# Mutating a helical minibinder against a DUF4142 domain-containing protein

The starting design was an 82-residue minibinder that laid its second and third helices against a DUF4142 domain-containing protein from Ferruginibacter sp. Nothing here was measured; all structures and outcomes are predictions.

Target sequence: MLTNATEINLEEIKLGKLAQQKGKLTVVKKLAEMMEDDYSKSMISLTALAREKSITIPNSLNHASEADYKELNNVPVSNFDLKYCDMMVNGHKVAIAMFEKDSTELNNPDIKQWAIATLPTLRKHLAHSILARAACEKIK

Starting binder: MSDEQKKTIEKIALILKEMKQALFKMLNSSDKKEIKKSKKRFKKLFVQLVKIYEDSDSEFFPPNLDSIINILTSFQEFRKRQ

In silico complex, binder last:
Amino acid sequence: MLTNATEINLEEIKLGKLAQQKGKLTVVKKLAEMMEDDYSKSMISLTALAREKSITIPNSLNHASEADYKELNNVPVSNFDLKYCDMMVNGHKVAIAMFEKDSTELNNPDIKQWAIATLPTLRKHLAHSILARAACEKIK
Amino acid sequence: MSDEQKKTIEKIALILKEMKQALFKMLNSSDKKEIKKSKKRFKKLFVQLVKIYEDSDSEFFPPNLDSIINILTSFQEFRKRQ
Repeated sequence: MLTNATEINLEEIKLGKLAQQKGKLTVVKKLAEMMEDDYSKSMISLTALAREKSITIPNSLNHASEADYKELNNVPVSNFDLKYCDMMVNGHKVAIAMFEKDSTELNNPDIKQWAIATLPTLRKHLAHSILARAACEKIK
Repeated sequence: MSDEQKKTIEKIALILKEMKQALFKMLNSSDKKEIKKSKKRFKKLFVQLVKIYEDSDSEFFPPNLDSIINILTSFQEFRKRQ
């Protein structure tokens, strides 16, 4: 739960930095900047909560996140924007489902409340990712 | 919320309403000319929506995020069936 949230935050920050560097479309670079900014802010609050609860959280990417970064970094330039947006759409659908489950099933009220407070940002990210993906596809 | 932000929210709402209307015509018309016209209109409105997003403050939450998701997802499904 806090470990999973931390792993999401670490991955999204790193992918966001990469997409700001390699992205071509303005809408994609803006999406990537939003992701890095939002997940960096979230990481601050998550770290404070983990410290308050004496919960150990990861400080580096897990193997799956390293594989995601490598996959995105190795995509041909012509496909980079679409790949990033597709990863953002799919990843946020999974994250929203996880946080919705945690918001109803967790017993710790501070962690449950953090999950509830995070959902609006994840839904914003999903909406903007779908918009950017549609722009990459030239909505043909 | 500033007056500028309120105007932007109203503009987004109008664009989404018109995109939804164009999508409805694409899904329900039997006239190939009307479908083509509505698709062109939808694409024009989408370009305007993207421009608003690109020009907006990143802290801005546009209204009706579910509407954006539903409209764009529905258009993608329409495209897959072509």

Binder helices 2 and 3 flanked the target's last helix around Leu131 and reached the loop holding its Ile139 and Lys140. The end of helix 2 also met target Val27 and Lys30.

## L65E

Binder Leu65, in helix 3, rested against target Lys124 and Ala127. Relative to the starting design, the mutant improved predicted binding and became the running best.

Glu65 kept both neighbours and added target Arg123, while binder Phe61 reached target His128. An acidic side chain probably suited this basic patch better than leucine.

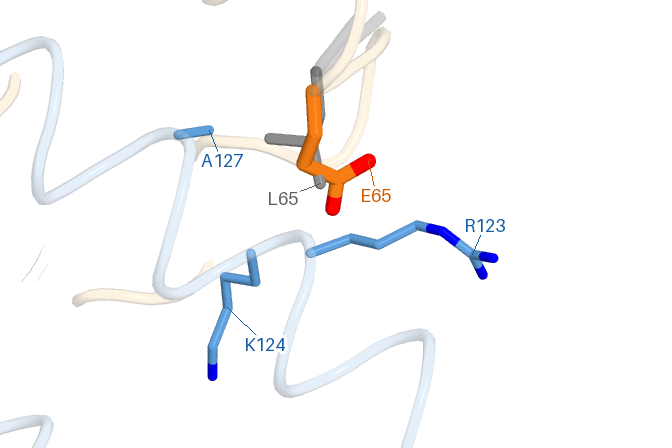
L65E beside target Arg123, Lys124 and Ala127, with the old side chain gray, the new one orange and target residues blue. Throughout, dashed lines are the polar contacts of just the one model drawn; a bond that most other predictions lack is treated as absent in the text.

## F46Y and S58P

Binder Phe46 (helix 2) lay on target Ala134, Ala135 and Ile139, while Ser58 (helix 3) grazed target Lys30 and Met34. The binder bearing both mutations was predicted to fall far short of the running best and was dropped.

Tyr46 hydrogen-bonded to the backbone of target Leu131 and Ala135, and Pro58 remained peripheral. These contacts did not explain the loss, though proline may have disturbed its helix.

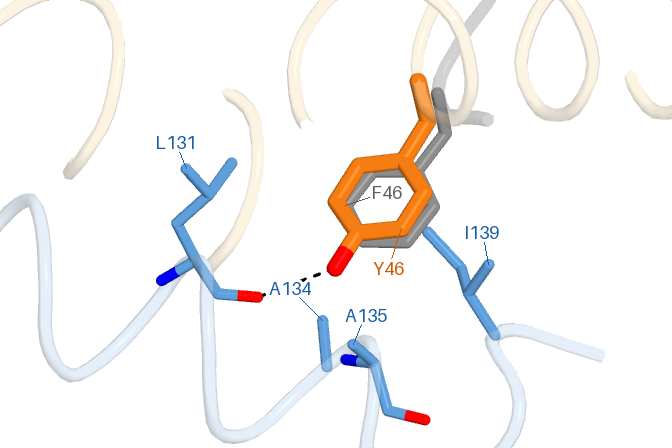
F46Y with target Leu131, Ala134, Ala135 and Ile139.

## F46Y, F60L and N64F

Binder Phe46, still on target Ala134, Ala135 and Ile139, changed alongside Phe60 and Asn64, helix 3 residues without lasting target contacts. The predicted effect was favorable, and all three mutations were carried forward.

The binder shifted, leaving Tyr46 on target Ala134 and Ile139. Binder Val50 gained target Ala134, and Glu65 hydrogen-bonded to target His128, while backbone hydrogen bonds involving target Val27 and Lys30 disappeared. Leu60 and Phe64 stayed out of steady contact. The new seating may explain the gain, which could not be assigned to one mutation.

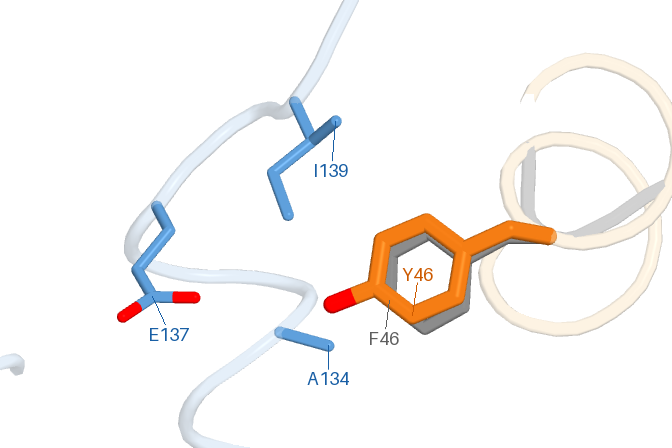
F46Y with target Ala134, Glu137 and Ile139, the old binder laid onto the new pose.

## V50N

Binder Val50, in helix 2, covered target Ala134 and Ala135. The mutation sharply reduced predicted binding, so valine stayed.

Asn50 held only target Ala134, and binder Gln76 lost its hydrogen bond to target Arg133. Alanine methyl groups offer an amide no hydrogen-bonding partner, so burying it there was probably costly.

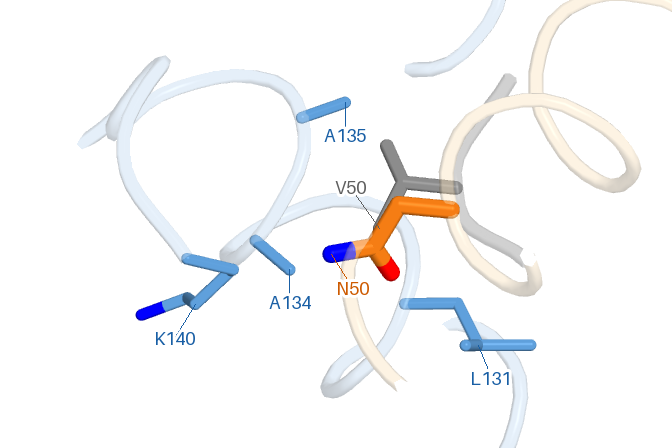
V50N with target Leu131, Ala134, Ala135 and Lys140.

## Y46M, S58Y and Q76M

Binder Tyr46 touched target Ala134 and Ile139, Ser58 brushed target His128, and Gln76 (helix 3) hydrogen-bonded to target Arg133. The mutant performed about like the running best in the predictions and was not kept.

Met46 retained only target Ile139 and Met76 lost the hydrogen bond, but Tyr58 settled on target Met34 and His128. Gains and losses may have cancelled.

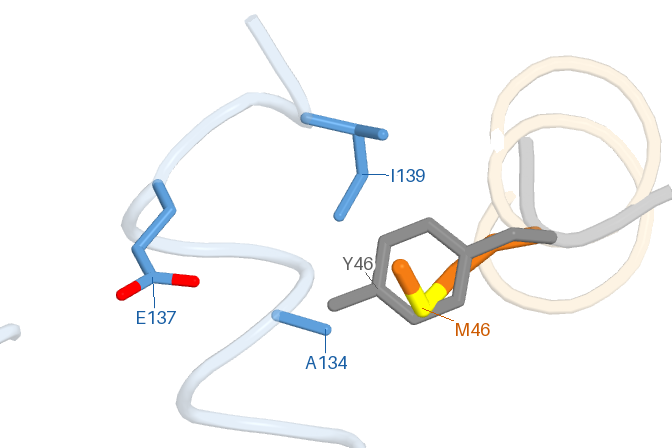
Y46M with target Ala134, Glu137 and Ile139.

## E54D, E65Q and F75V

Binder Glu54 (helix 2) touched target Val27 and Ala135. In helix 3, Glu65 lay on target Lys124 and Ala127 and bonded to His128, while Phe75 skimmed target Ile139. The computed effect was strongly unfavorable, and the mutations were discarded.

The mutant could not be placed reliably. Lost charge at binder position 65 or shorter reach at 54 might have contributed.

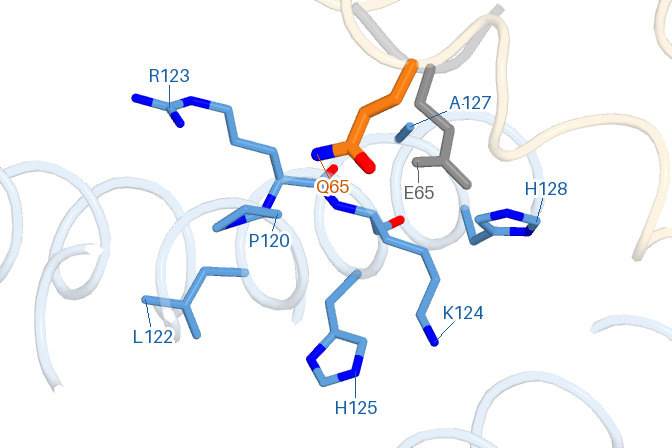
E65Q laid onto the earlier pose, with target Pro120, Leu122, Arg123, Lys124, His125, Ala127 and His128.

## F61P and T73V

In binder helix 3, Phe61 leaned on target Leu131 and Thr73 scarcely met target Ile130. The pair greatly weakened predicted binding and was set aside.

No dependable pose emerged. Proline removes both an aromatic ring and a backbone hydrogen-bond donor, a plausible cause that was not tested alone.

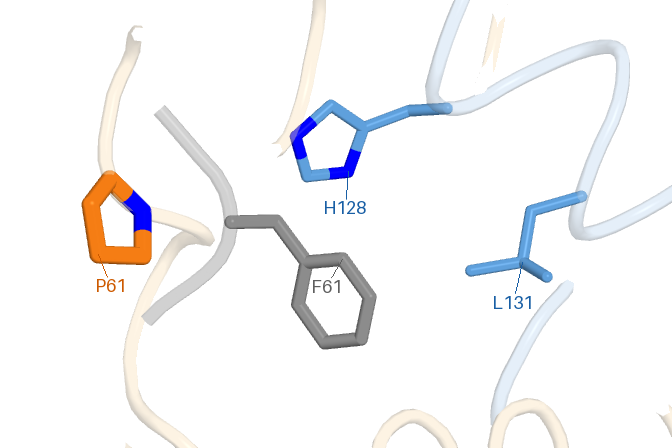
F61P with target His128 and Leu131.

## Y53W and L72M

Binder Tyr53 (helix 2) sat among target Val27, His128 and Leu131, hydrogen-bonding to the histidine. Binder Leu72 (helix 3) touched target Ile130. The mutant was predicted to underperform the running best and was not kept.

Trp53 spread onto target Lys30, Leu31 and Ala132 but lost the histidine bond, and Met72 added target Leu131. The pose moved, pulling binder Val50 off target Ala134 and Ala135. The larger ring may have won its contacts at the expense of better ones.

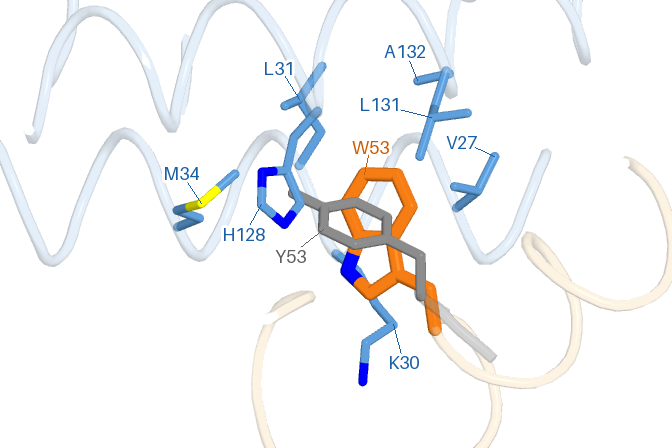
Y53W with target Val27, Lys30, Leu31, Met34, His128, Leu131 and Ala132, the old binder laid onto the new pose.

## E54L, F75L and Q76L

Binder Glu54 contacted target Val27 and Ala135, Phe75 grazed target Ile139, and Gln76 bonded to target Arg133. The three leucines were unfavorable for modelled binding and were dropped.

In a shifted pose, Leu54 traded target Val27 for Ile139, and the other two found no steady partner. Binder Leu49 and Phe61 both left target Leu131, so the added hydrophobic surface apparently failed to offset lost central packing.

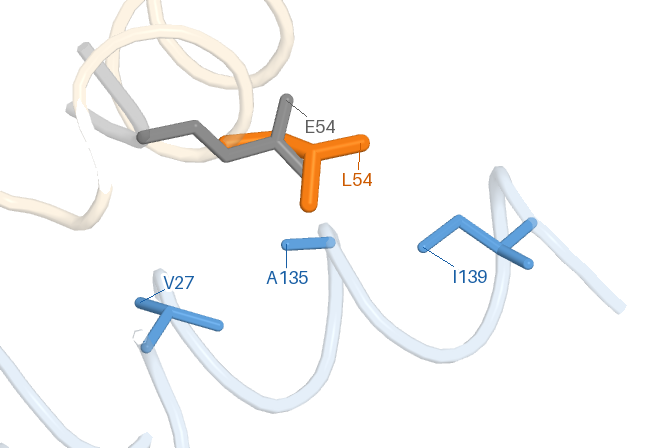
E54L with target Val27, Ala135 and Ile139.

## D66Q and I68Y

In binder helix 3, Asp66 lightly touched target Arg123, and Ile68 nestled against target Ala127 and Leu131. The mutations cut predicted binding severely and were rejected.

Without a trustworthy pose, contacts offered no explanation. Tyrosine may have been too bulky for the space isoleucine had filled.

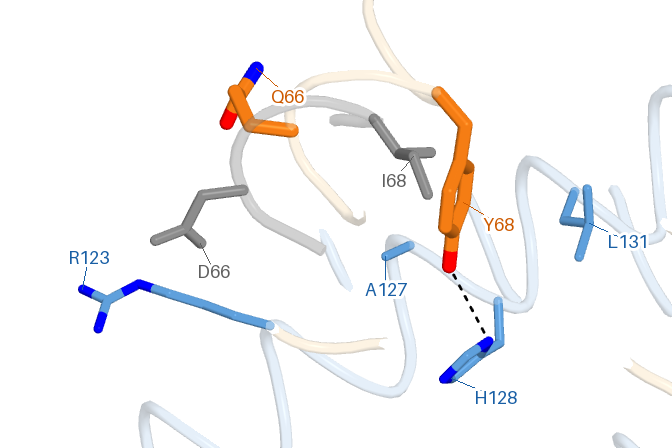
I68Y and D66Q with target Arg123, Ala127, His128 and Leu131.

## E65D

Binder Glu65 stretched across target Lys124 and Ala127 to hydrogen-bond with His128. The binder bearing aspartate trailed far behind the running best in the predictions, so glutamate remained.

Asp65 had no lasting target contact, the pose shifted, and binder Ile68 left target Ala127 and Leu131. A new salt bridge from binder Asp66 to target Arg123 did not compensate. Aspartate keeps the charge but is one methylene shorter, so reach probably mattered.

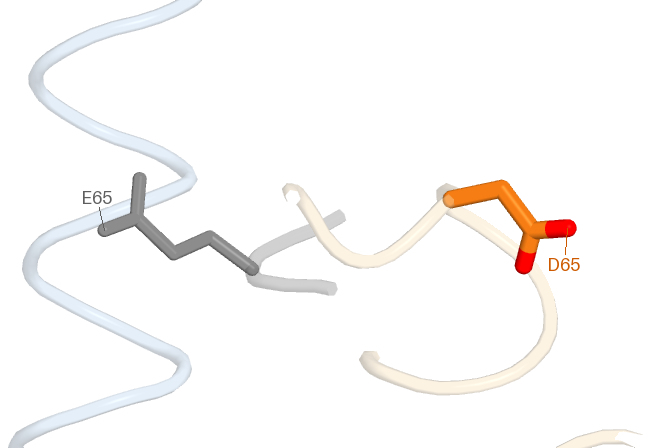
E65D, the old binder laid onto the new pose, with no target residue near enough to draw.

## I68F and R79K

Binder Ile68 rested on target Ala127 and Leu131, while Arg79, late in helix 3, brushed target Glu137 and Ile139. The predicted effect was heavily unfavorable, and neither mutation was kept.

Phe68 only skimmed target Leu131, and Lys79 had no steady partner. The shifted binder also lost contacts made by its Val50, Glu54 and Phe61. As with tyrosine, a ring at position 68 may not have fitted.

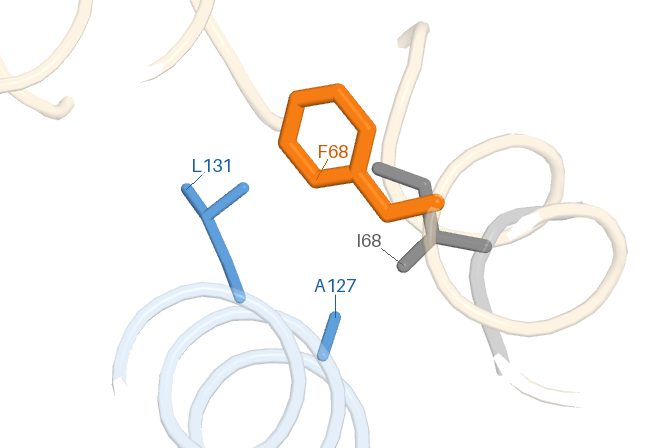
I68F with target Ala127 and Leu131.

## Y46W and Q76H

Binder Tyr46 lay on target Ala134 and Ile139, and Gln76 hydrogen-bonded to target Arg133. The mutant reduced predicted binding and was dropped.

Trp46 exchanged target Ile139 for Ile130, and His76 made no lasting contact. Losing either the loop contact or the hydrogen bond could account for the decline.

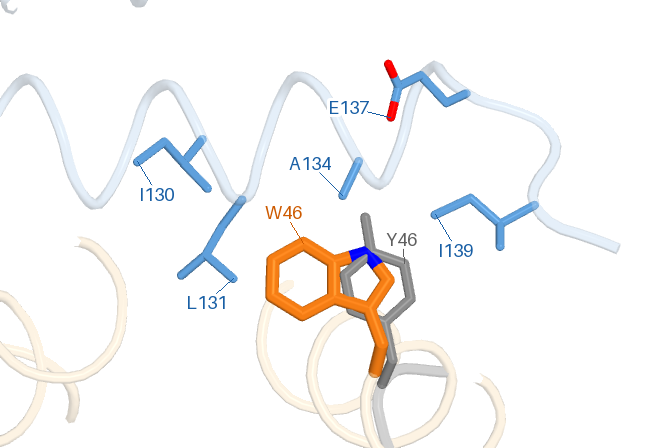
Y46W with target Ile130, Leu131, Ala134, Glu137 and Ile139.

## Y53W and E54D

Binder Tyr53 touched target Val27 and Leu131 and bonded to His128, while neighbouring Glu54 spanned target Val27 and Ala135. The mutant was computed to perform far below the running best and was discarded.

Its placement was too uncertain to read contacts. Each mutation had appeared in an earlier losing combination, suggesting a preference for the original residues, although neither was tested singly.

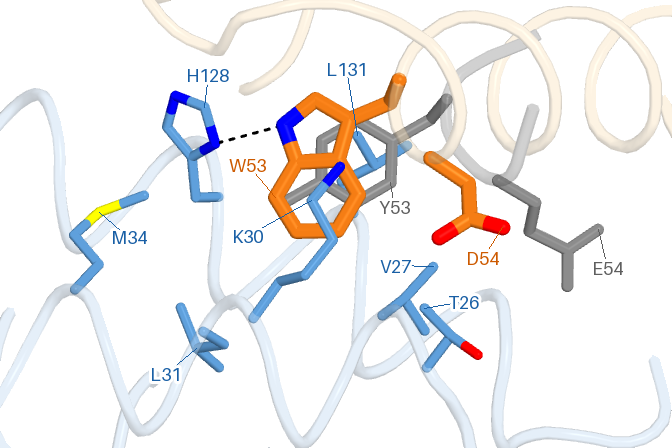
Y53W and E54D with target Thr26, Val27, Lys30, Leu31, Met34, His128 and Leu131.

## L72V and R79L

Binder Leu72 pressed on target Ile130, and Arg79 just reached target Glu137 and Ile139. The pair was favorable for predicted binding, and the mutant became the running best.

Val72 retained target Ile130, while Leu79 had no steady contact. Binder Val47 (helix 2) gained target Ile139 and Lys140, and binder Ile68 lost target Ala127. Smaller side chains may have let this end settle against the target's loop, but the credit could not be divided.

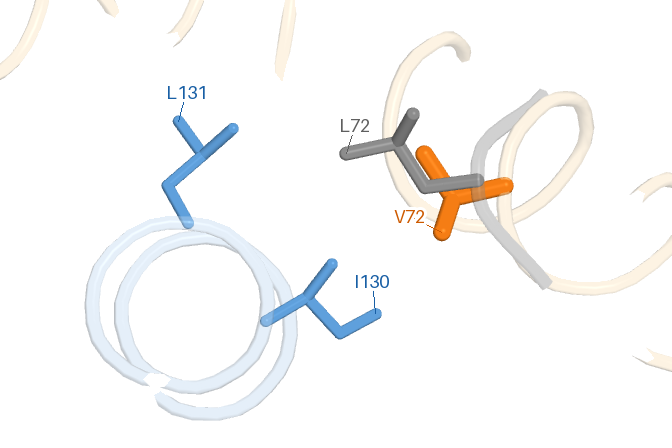
L72V with target Ile130 and Leu131.

## S58T and I68K

Binder Ser58 grazed target His128, and Ile68 sat on target Leu131. The mutations lowered predicted binding steeply and were not kept.

No reliable pose was obtained. Burying a lysine charge against leucine seemed a likelier cause than the mild change at position 58.

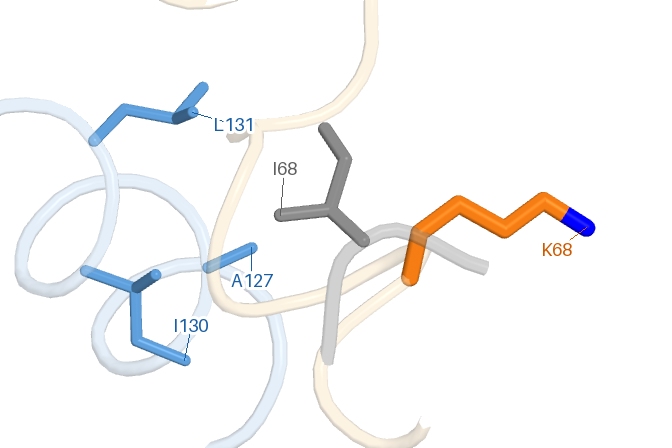
I68K laid onto the earlier pose, with target Ala127, Ile130 and Leu131.

## The overall best design

The best design carried F46Y, F60L, N64F, L65E, L72V and R79L. It was predicted to bind far better than the start, with a confidently modelled interface.

Final binder: MSDEQKKTIEKIALILKEMKQALFKMLNSSDKKEIKKSKKRFKKLYVQLVKIYEDSDSELFPPFEDSIINIVTSFQEFLKRQ

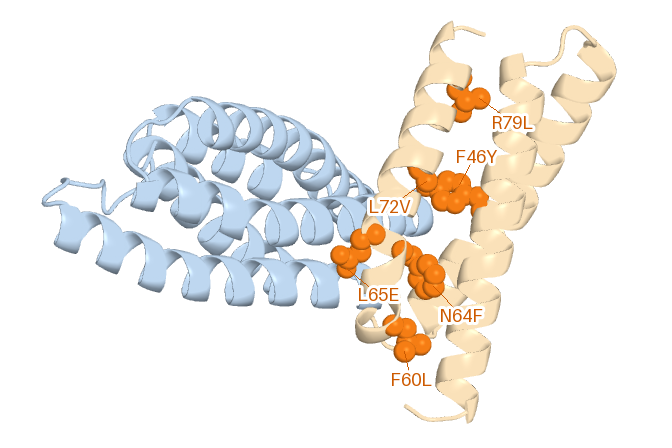
The final complex, with the target pale blue, the binder pale orange and side chains that differ from the start as orange spheres.

## What this target wants from a binder

The predictions favored hydrophobic cover for target Leu131, supplied by binder Leu49, Tyr53, Phe61 and Ile68. Nearby they favored compact nonpolar residues: binder Val50 on target Ala134 and Ala135, and binder Val72 on target Ile130. Binder Tyr46 and Val47 held the target's loop at Ile139, while Glu54 spanned target Val27 and Ala135, and binder Ile69 covered target Leu126 and Ala127.

The clearest polar preference was glutamate at binder position 65, long enough to join Tyr53 in hydrogen-bonding to target His128.

Single mutations argued against shortening that glutamate or placing asparagine at binder position 50. With less certainty, because they came in combinations, the predictions also disfavored aromatic residues or lysine at 68, tryptophan at 46 or 53, aspartate or leucine at 54, and proline early in helix 3.